The target is titin (TTN), with this sequence: MYDGGTDIIGYVLEMQEKDTDQWYRVHTNATIRNNEFTVTDLKMGQKYSFRVAAVNVKGMSEYSESTAEIEPVERLEIPDLELADDLKKTVTIRAGASLRLMVSVSGRPPPVITWSKKGIDLASRAIIDTTESYSLLIVDKVNRYDAGKYTIEAENQSGKKSATVLVKVYGKCWS

The starting minibinder is: MAEEIYFDPKNGFYFVYYGESPGEFRRKIFALFRAVFSLDSEDPAEDFRLFREFFKKLERKYRRRRVKLKIRFPPQ

Here is the predicted structure of the unmutated complex.
């Protein structure tokens, strides 16, 4: 007699690789008694399914329906760009100061980042520091030729995103 | 980011994610950037070096996990 009131004291978890018909227990103890279990040593590109049975004082239940096939890969994501708040409007900067354009980057695979500005080779004019999580463009000792529209583009196999920052430079006072 | 499966005996498996969301990590990156570059430093190269040093620590703390699959069960 099973009555919905019998407490579950453990679980049995099994894993099956795609193209096999064998199920493997993934844990070494008789049951999983914690509220979580981490499956390690998965091969990227291999597909897996999982099933579970509950254990109470009366015994082990039937196995659940298996999961859909799961391939352990990083989730593909289209690129995204987020400008720091002060870049979302025109950036005004005094000549001689340092311009810093910080942009958050996301996407999987990590996107390729390209900065551009008409009339300037940014690779030679600026320091560009790009990681999987941001791209930071720095121009020291700005002058009037550093003014204008800066474009950042992020591209991976899943998509492309771009953003622009308008920069105005004001000079030192004369007269 | 590691994927997480939740098993509910009544409802079966479903997927959740765990760890810091992309938006929250993004906010921390911006906060670090503002903290390092808001000090009116007159040495931009040193400011940049300091930012990268702290970013590496921040990223290491929130580093994406190796390919693993966490399965959660109801508490009991």
């Amino acid at each position: 007699m099973y009555d919905g009131g019998t407490d579950i004291i453990g679980y049995v978890l099994e894993m099956q690789e795609k193209d096999t018909d064998q199920w493997y227990r993934v844990h070494t103890n008789a049951t999983i008694r914690n509220n979580e279990f981490t499956v390690t040593d998965l091969k990227m590109g291999q597909k897996y399914s999982f099933r579970v049975a509950a254990v109470n004082v009366k015994g082990m239940s039937e196995y659940s329906e298996s999961t859909a096939e799961i391939e352990p890969v990083e989730r593909l994501e289209i690129p995204d760009l987020e400008l720091a708040d002060d870049l979302k409007k025109t950036v005004t900067i005094r000549a001689g100061a340092s311009l810093r354009l910080m942009v958050s980057v996301s996407g999987r695979p990590p996107p390729v980042i390209t900065w551009s500005k008409k009339g300037i080779d940014l690779a030679s004019r600026a320091i560009i520091d790009t990681t999987e999580s941001y791209s930071l463009l720095i121009v020291d000792k700005v002058n009037r030729y550093d003014a204008g529209k800066y474009t950042i583009e992020a591209e991976n196999q899943s998509g492309k995103k771009s953003a622009t920052v308008l920069v105005k430079v004001y000079g030192k006072c004369w007269s | 980011m590691a994927e997480e499966i939740y098993f509910d005996p009544k409802n079966g498996f479903y997927f959740v994610y765990y760890g810091e969301s992309p938006g929250e990590f993004r906010r921390k990156i911006f906060a670090l950037f503002r903290a390092v570059f808001s000090l009116d430093s007159e040495d931009p190269a040193e400011d940049f070096r300091l930012f990268r040093e702290f970013f590496k620590k921040l990223e290491r703390k929130y580093r994406r996990r190796r390919v693993k699959l966490k399965i959660r069960f109801p508490p009991q």

Every structure and every effect on binding here is computed rather than measured.

The first trial makes F33L in the starting design, our initial reference. Binder Phe33, in the first helix, rests against target Arg100, Met102 and Leu136. True or false: F33L strengthens binding? False; predicted binding gets far weaker. The variant cannot be placed reliably on the target, so its contacts are unknown. Leucine may cover less of this patch while offering nothing in return.

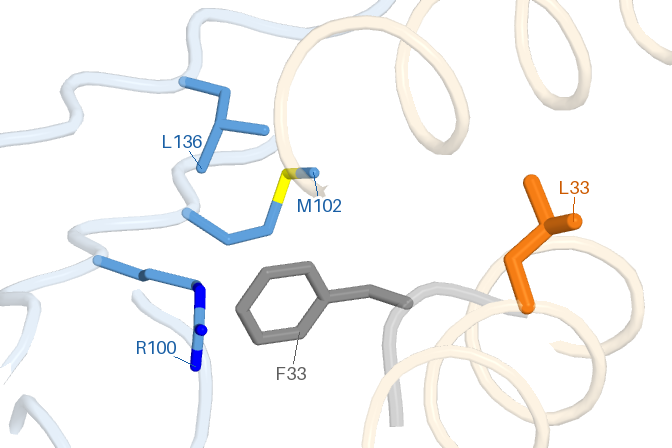
F33L, with the old side chain gray, the new one orange, and target Arg100, Met102 and Leu136 blue. Only one of the repeated predictions is pictured each time, with dashes for its possible hydrogen bonds; the discussion ignores those that don't recur across predictions.

F33R+K70Y+F73V replaces the same ring, along with binder Lys70, a strand residue touching target Glu36, and Phe73, a loop residue against target Tyr11, Ile32, Asn35, Glu36 and Val52. How does this variant compare with the reference? It is predicted to bind more weakly. Arg33 forms a salt bridge with target Asp86 but leaves Arg100 and Leu136. Val73 keeps the backbone hydrogen bond to target Asn35 but loses Ile32 and Glu36. Reduced packing at either site could be responsible.

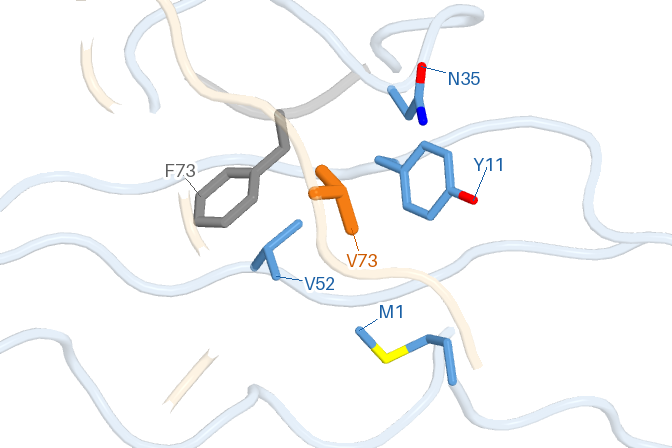
F73V beside target Met1, Tyr11, Asn35 and Val52.

In the binder's second helix, Pro44 touches target Asp140 and Arg52 pairs with target Asp129, while the binder's terminal Gln76 only grazes the surface. Would P44E+R52A+Q76L tighten or loosen the grip? Loosen it greatly, by prediction, leaving no dependable pose. Removing a salt bridge and placing an acid near Asp140 are both plausible causes.

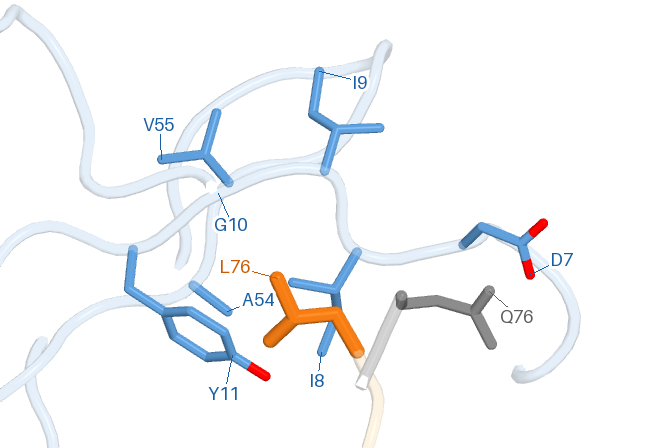
Q76L near target Asp7, Ile8 and Tyr11.

Binder Arg64, in the second helix, has no lasting target contact. True or false: R64W strengthens binding? False; predicted binding is essentially unchanged. Trp64 lies against target Asp41 and Lys43 and makes a backbone hydrogen bond with Asp41, but these additions bring no evident benefit, and Arg64 stays.

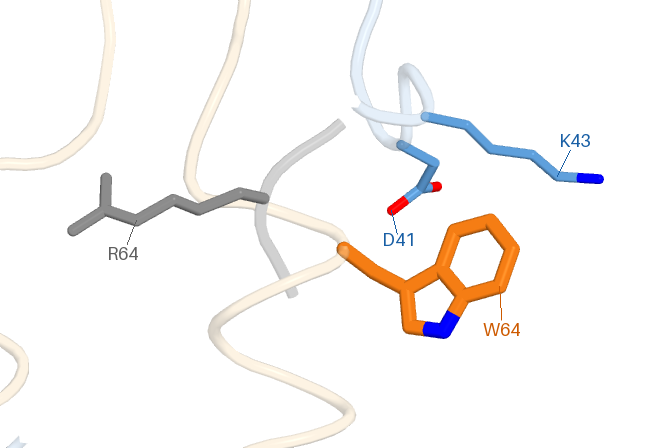
R64W beside target Asp41 and Lys43.

R26M+F51M+R52K alters both binder helices. Arg26 pairs with target Asp80 and hydrogen-bonds to Ser104, Phe51 touches target Met102, Tyr134 and Leu136, and Arg52 pairs with target Asp129. How does the variant bind compared with the reference? More weakly, according to the prediction, and its placement is uncertain. Methionine cannot reproduce Arg26's polar bonds or Phe51's flat face, though the trial isolates neither loss.

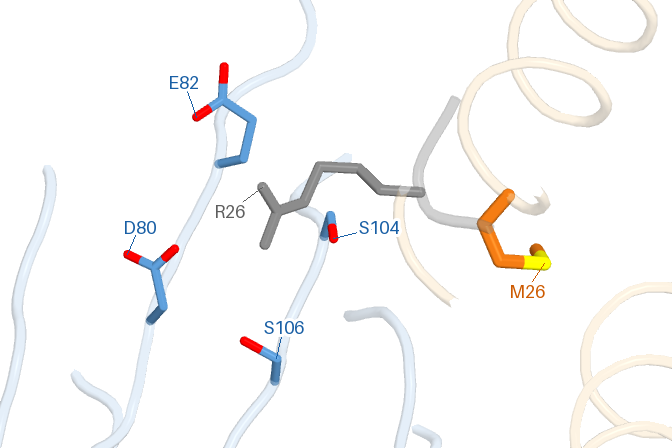
R26M among target Asp80, Glu82, Ser104 and Ser106.

Binder Arg63, late in the second helix, makes no consistent contact. Would R63K tighten or loosen the grip? Tighten it, the prediction says, and this variant becomes the reference. Lys63 forms a salt bridge with target Glu132, and the backbone of binder Pro74 gains a hydrogen bond to target Tyr11. Since the charge is unchanged, lysine's shape or reach probably suits Glu132 better.

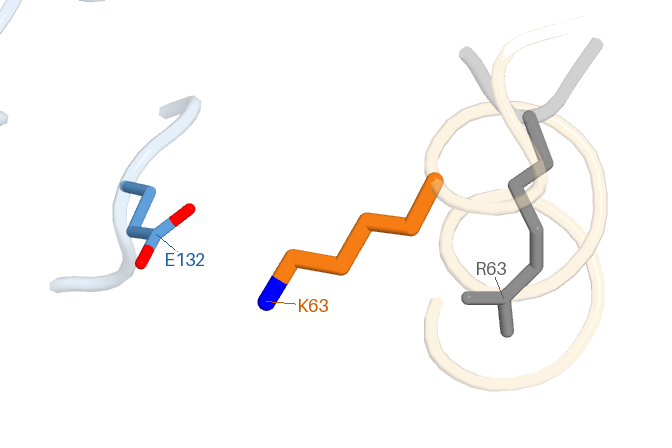
R63K beside target Glu132.

Binder Phe33 still covers target Arg100, Met102 and Leu136. Binder Glu59, in the second helix, sits near the like-charged target Glu132, and Val67, in the third strand, touches target Leu42, Met44 and Pro72. True or false: F33E+E59D+V67I strengthens binding? False; computed binding hardly changes, and the reference stands. Glu33 forms a salt bridge with Arg100 and still touches Met102, Asp59 no longer crowds Glu132, and Ile67 keeps valine's partners. The bridge or the eased repulsion may offset the missing ring.

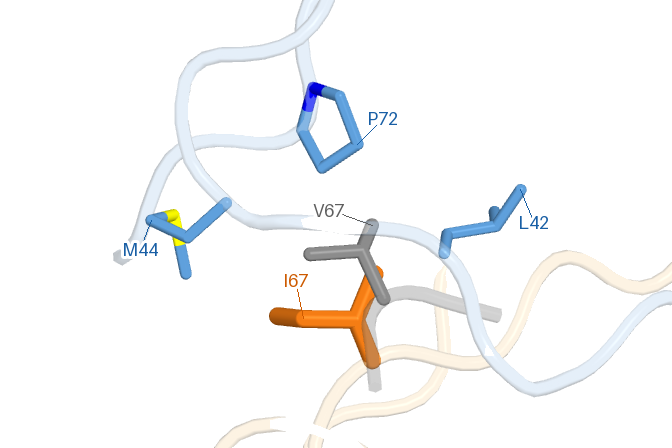
V67I beside target Leu42, Met44 and Pro72.

V67I now comes alone, at the binder valine that meets target Leu42, Met44 and Pro72. How does this variant compare? It is expected to bind much as the reference does and is not kept. Ile67 touches Leu42 and Met44 but not Pro72. Its neutrality suggests that the previous trial's other two mutations were, together, roughly neutral too.

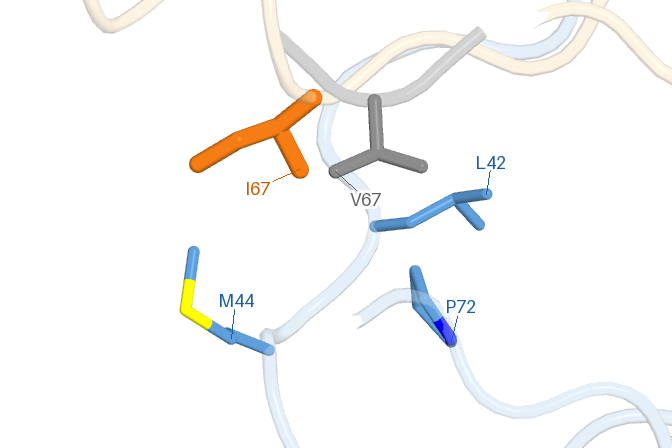
V67I alone, with target Leu42, Met44 and Pro72.

Binder Ala2, in the first strand, brushes target Arg75. Phe51 lies against target Met102 and Tyr134, and Arg72, in the binder's third strand, pairs with target Glu36. Would A2I+F51V+R72N tighten or loosen the grip? Loosen it sharply, as modelled, with no trustworthy pose. A gap left by the ring, the lost charge pair, or both could explain this.

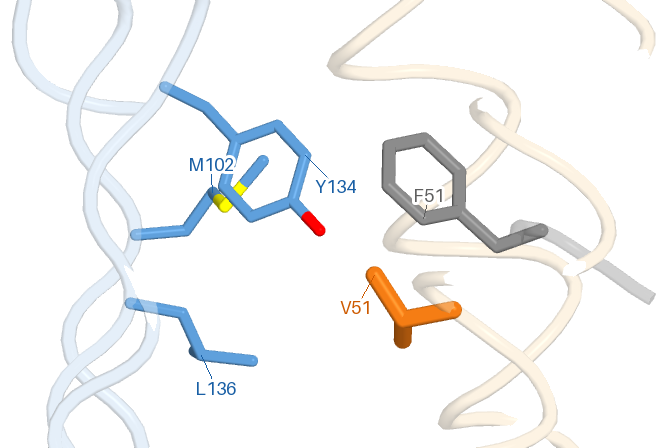
F51V beside target Met102, Tyr134 and Leu136.

Binder Phe55, in the second helix, lies across target Thr131, Ser133 and Tyr134. True or false: F55L strengthens binding? False; predicted binding gets much weaker. No reliable complex emerges, but the result suggests that this surface needs a broad aromatic face, with hydrophobicity alone falling short.

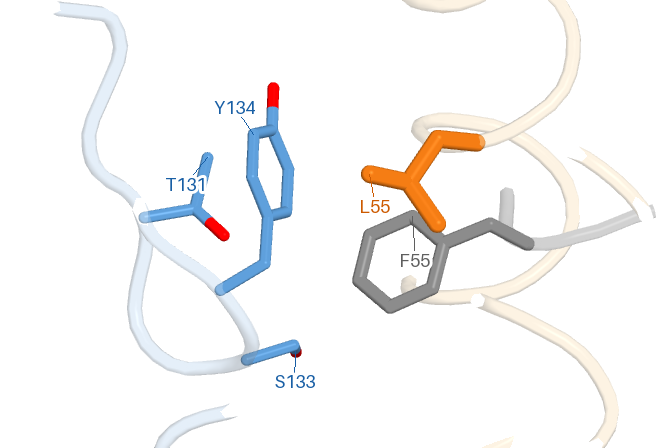
F55L beside target Thr131, Ser133 and Tyr134.

Y17L+G19R+L69F changes the binder's strands. Tyr17 touches target Pro72 and hydrogen-bonds to Val73's backbone, Gly19 has no regular partner, and Leu69 touches target Phe50 while pairing backbones with Val39. How does the variant bind compared with the reference? More tightly, by prediction, so all three mutations carry forward. The contacts do not explain why: Leu17 only skims Pro72, Phe69 only skims target Phe37, and Arg19 finds no stable partner.

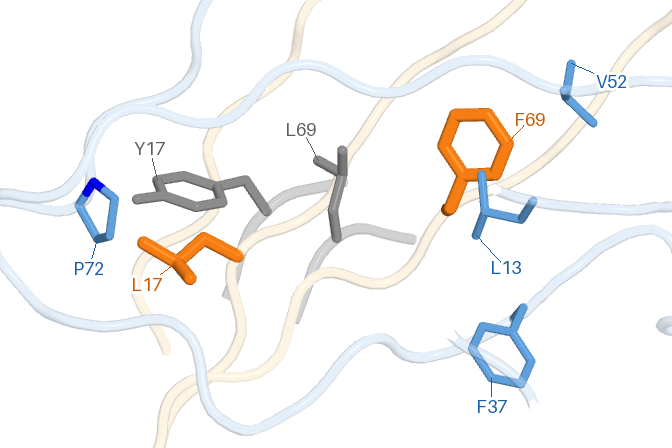
Y17L+L69F with target Leu13, Phe37, Val52 and Pro72.

Binder Ile29, in the first helix, touches target Met102 and Ser133. Would I29L tighten or loosen the grip? Neither, likely; predicted binding is similar, and Ile29 stays. Leu29 touches target Tyr134 instead, perhaps an even exchange between side chains of equal size.

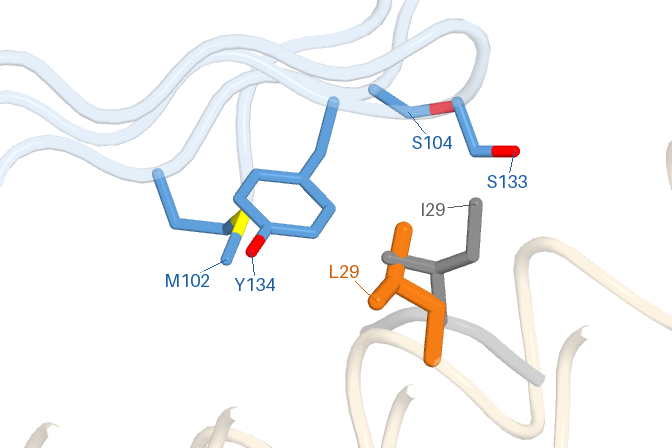
I29L among target Met102, Ser104, Ser133 and Tyr134.

F33N returns to the binder ring over target Arg100, Met102 and Leu136. True or false: this mutation strengthens binding? False; computed binding is far weaker. Asn33 retains only Met102, probably because it has neither phenylalanine's breadth nor glutamate's charge for engaging Arg100.

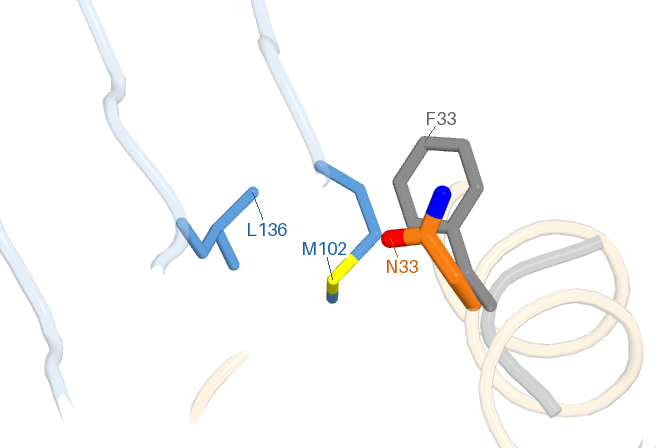
F33N beside target Met102 and Leu136.

Binder Phe15, in the second strand, meets target Phe50, Thr67 and Ile70. How does the F15I variant compare with the reference? It is predicted to bind more tightly and takes its place. Ile15 keeps Phe50 and Ile70, while binder Ile5, Tyr6 and Asn11 gain contacts with target Ile70, Thr67 and Met1, respectively. The smaller, strand-favoring isoleucine may let the sheet settle closer.

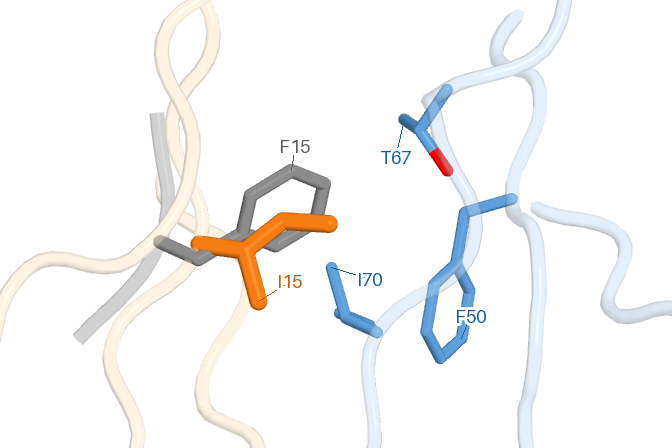
F15I beside target Phe50, Thr67 and Ile70.

Binder Phe48, in the second helix, covers target Asp129, Leu136 and Ile138. Would F48L tighten or loosen the grip? Probably neither, by prediction, so Phe48 stays. Leu48 touches only Asp129, but binder Phe37 picks up target Leu136 and Ile138, which may compensate.

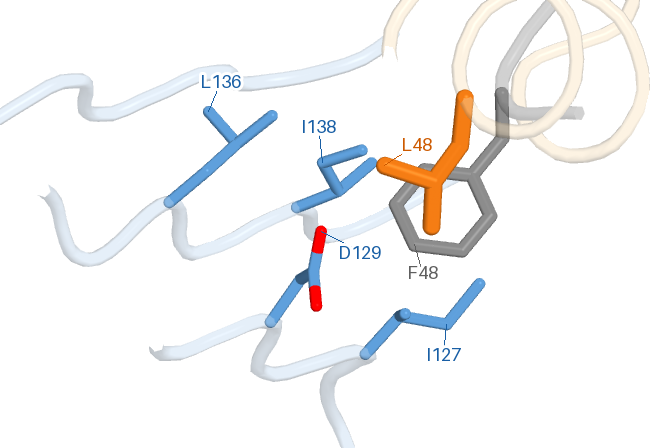
F48L among target Ile127, Asp129, Leu136 and Ile138.

The best design carries F15I+Y17L+G19R+R63K+L69F and is predicted to bind far better than the start: MAEEIYFDPKNGFYIVLYRESPGEFRRKIFALFRAVFSLDSEDPAEDFRLFREFFKKLERKYKRRRVKFKIRFPPQ

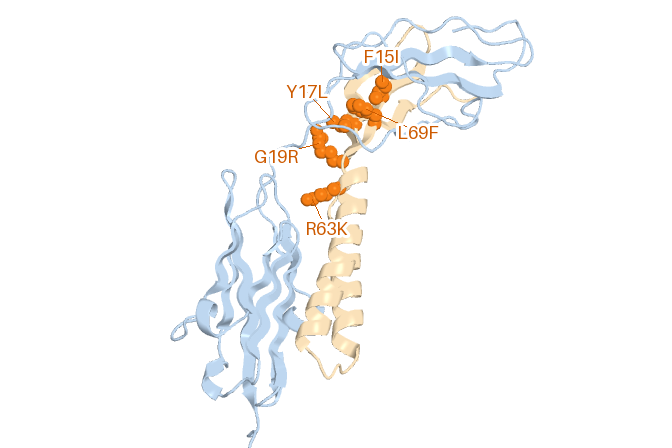
The final complex, with the target pale blue, the binder pale orange and the mutated side chains as orange spheres.

The predictions favor a binder that holds two surfaces of titin. On its helices, they favor aromatic Phe33 and Phe55 over the region around target Met102 and Tyr134, and Lys63 opposite target Glu132. Binder Phe51, Phe73 and the acid-pairing Arg26, Arg52 and Arg72 also look worth keeping, though that evidence comes from combined mutations.

On the binder's strands, the predictions favor backbone pairing with the target, flanked by hydrophobic side chains: a compact Ile15, and Phe69 in company with Leu17 and Arg19. In the final model, Phe69 nestles among target Leu42, Tyr48, Phe50, Ile70 and Pro72, and Arg19 hydrogen-bonds to target Val73's backbone. Binder positions 29, 48 and 67 tolerate the hydrophobic swaps tried. Avoid leucine at 55, leucine or asparagine at 33, and giving up rings and salt bridges together.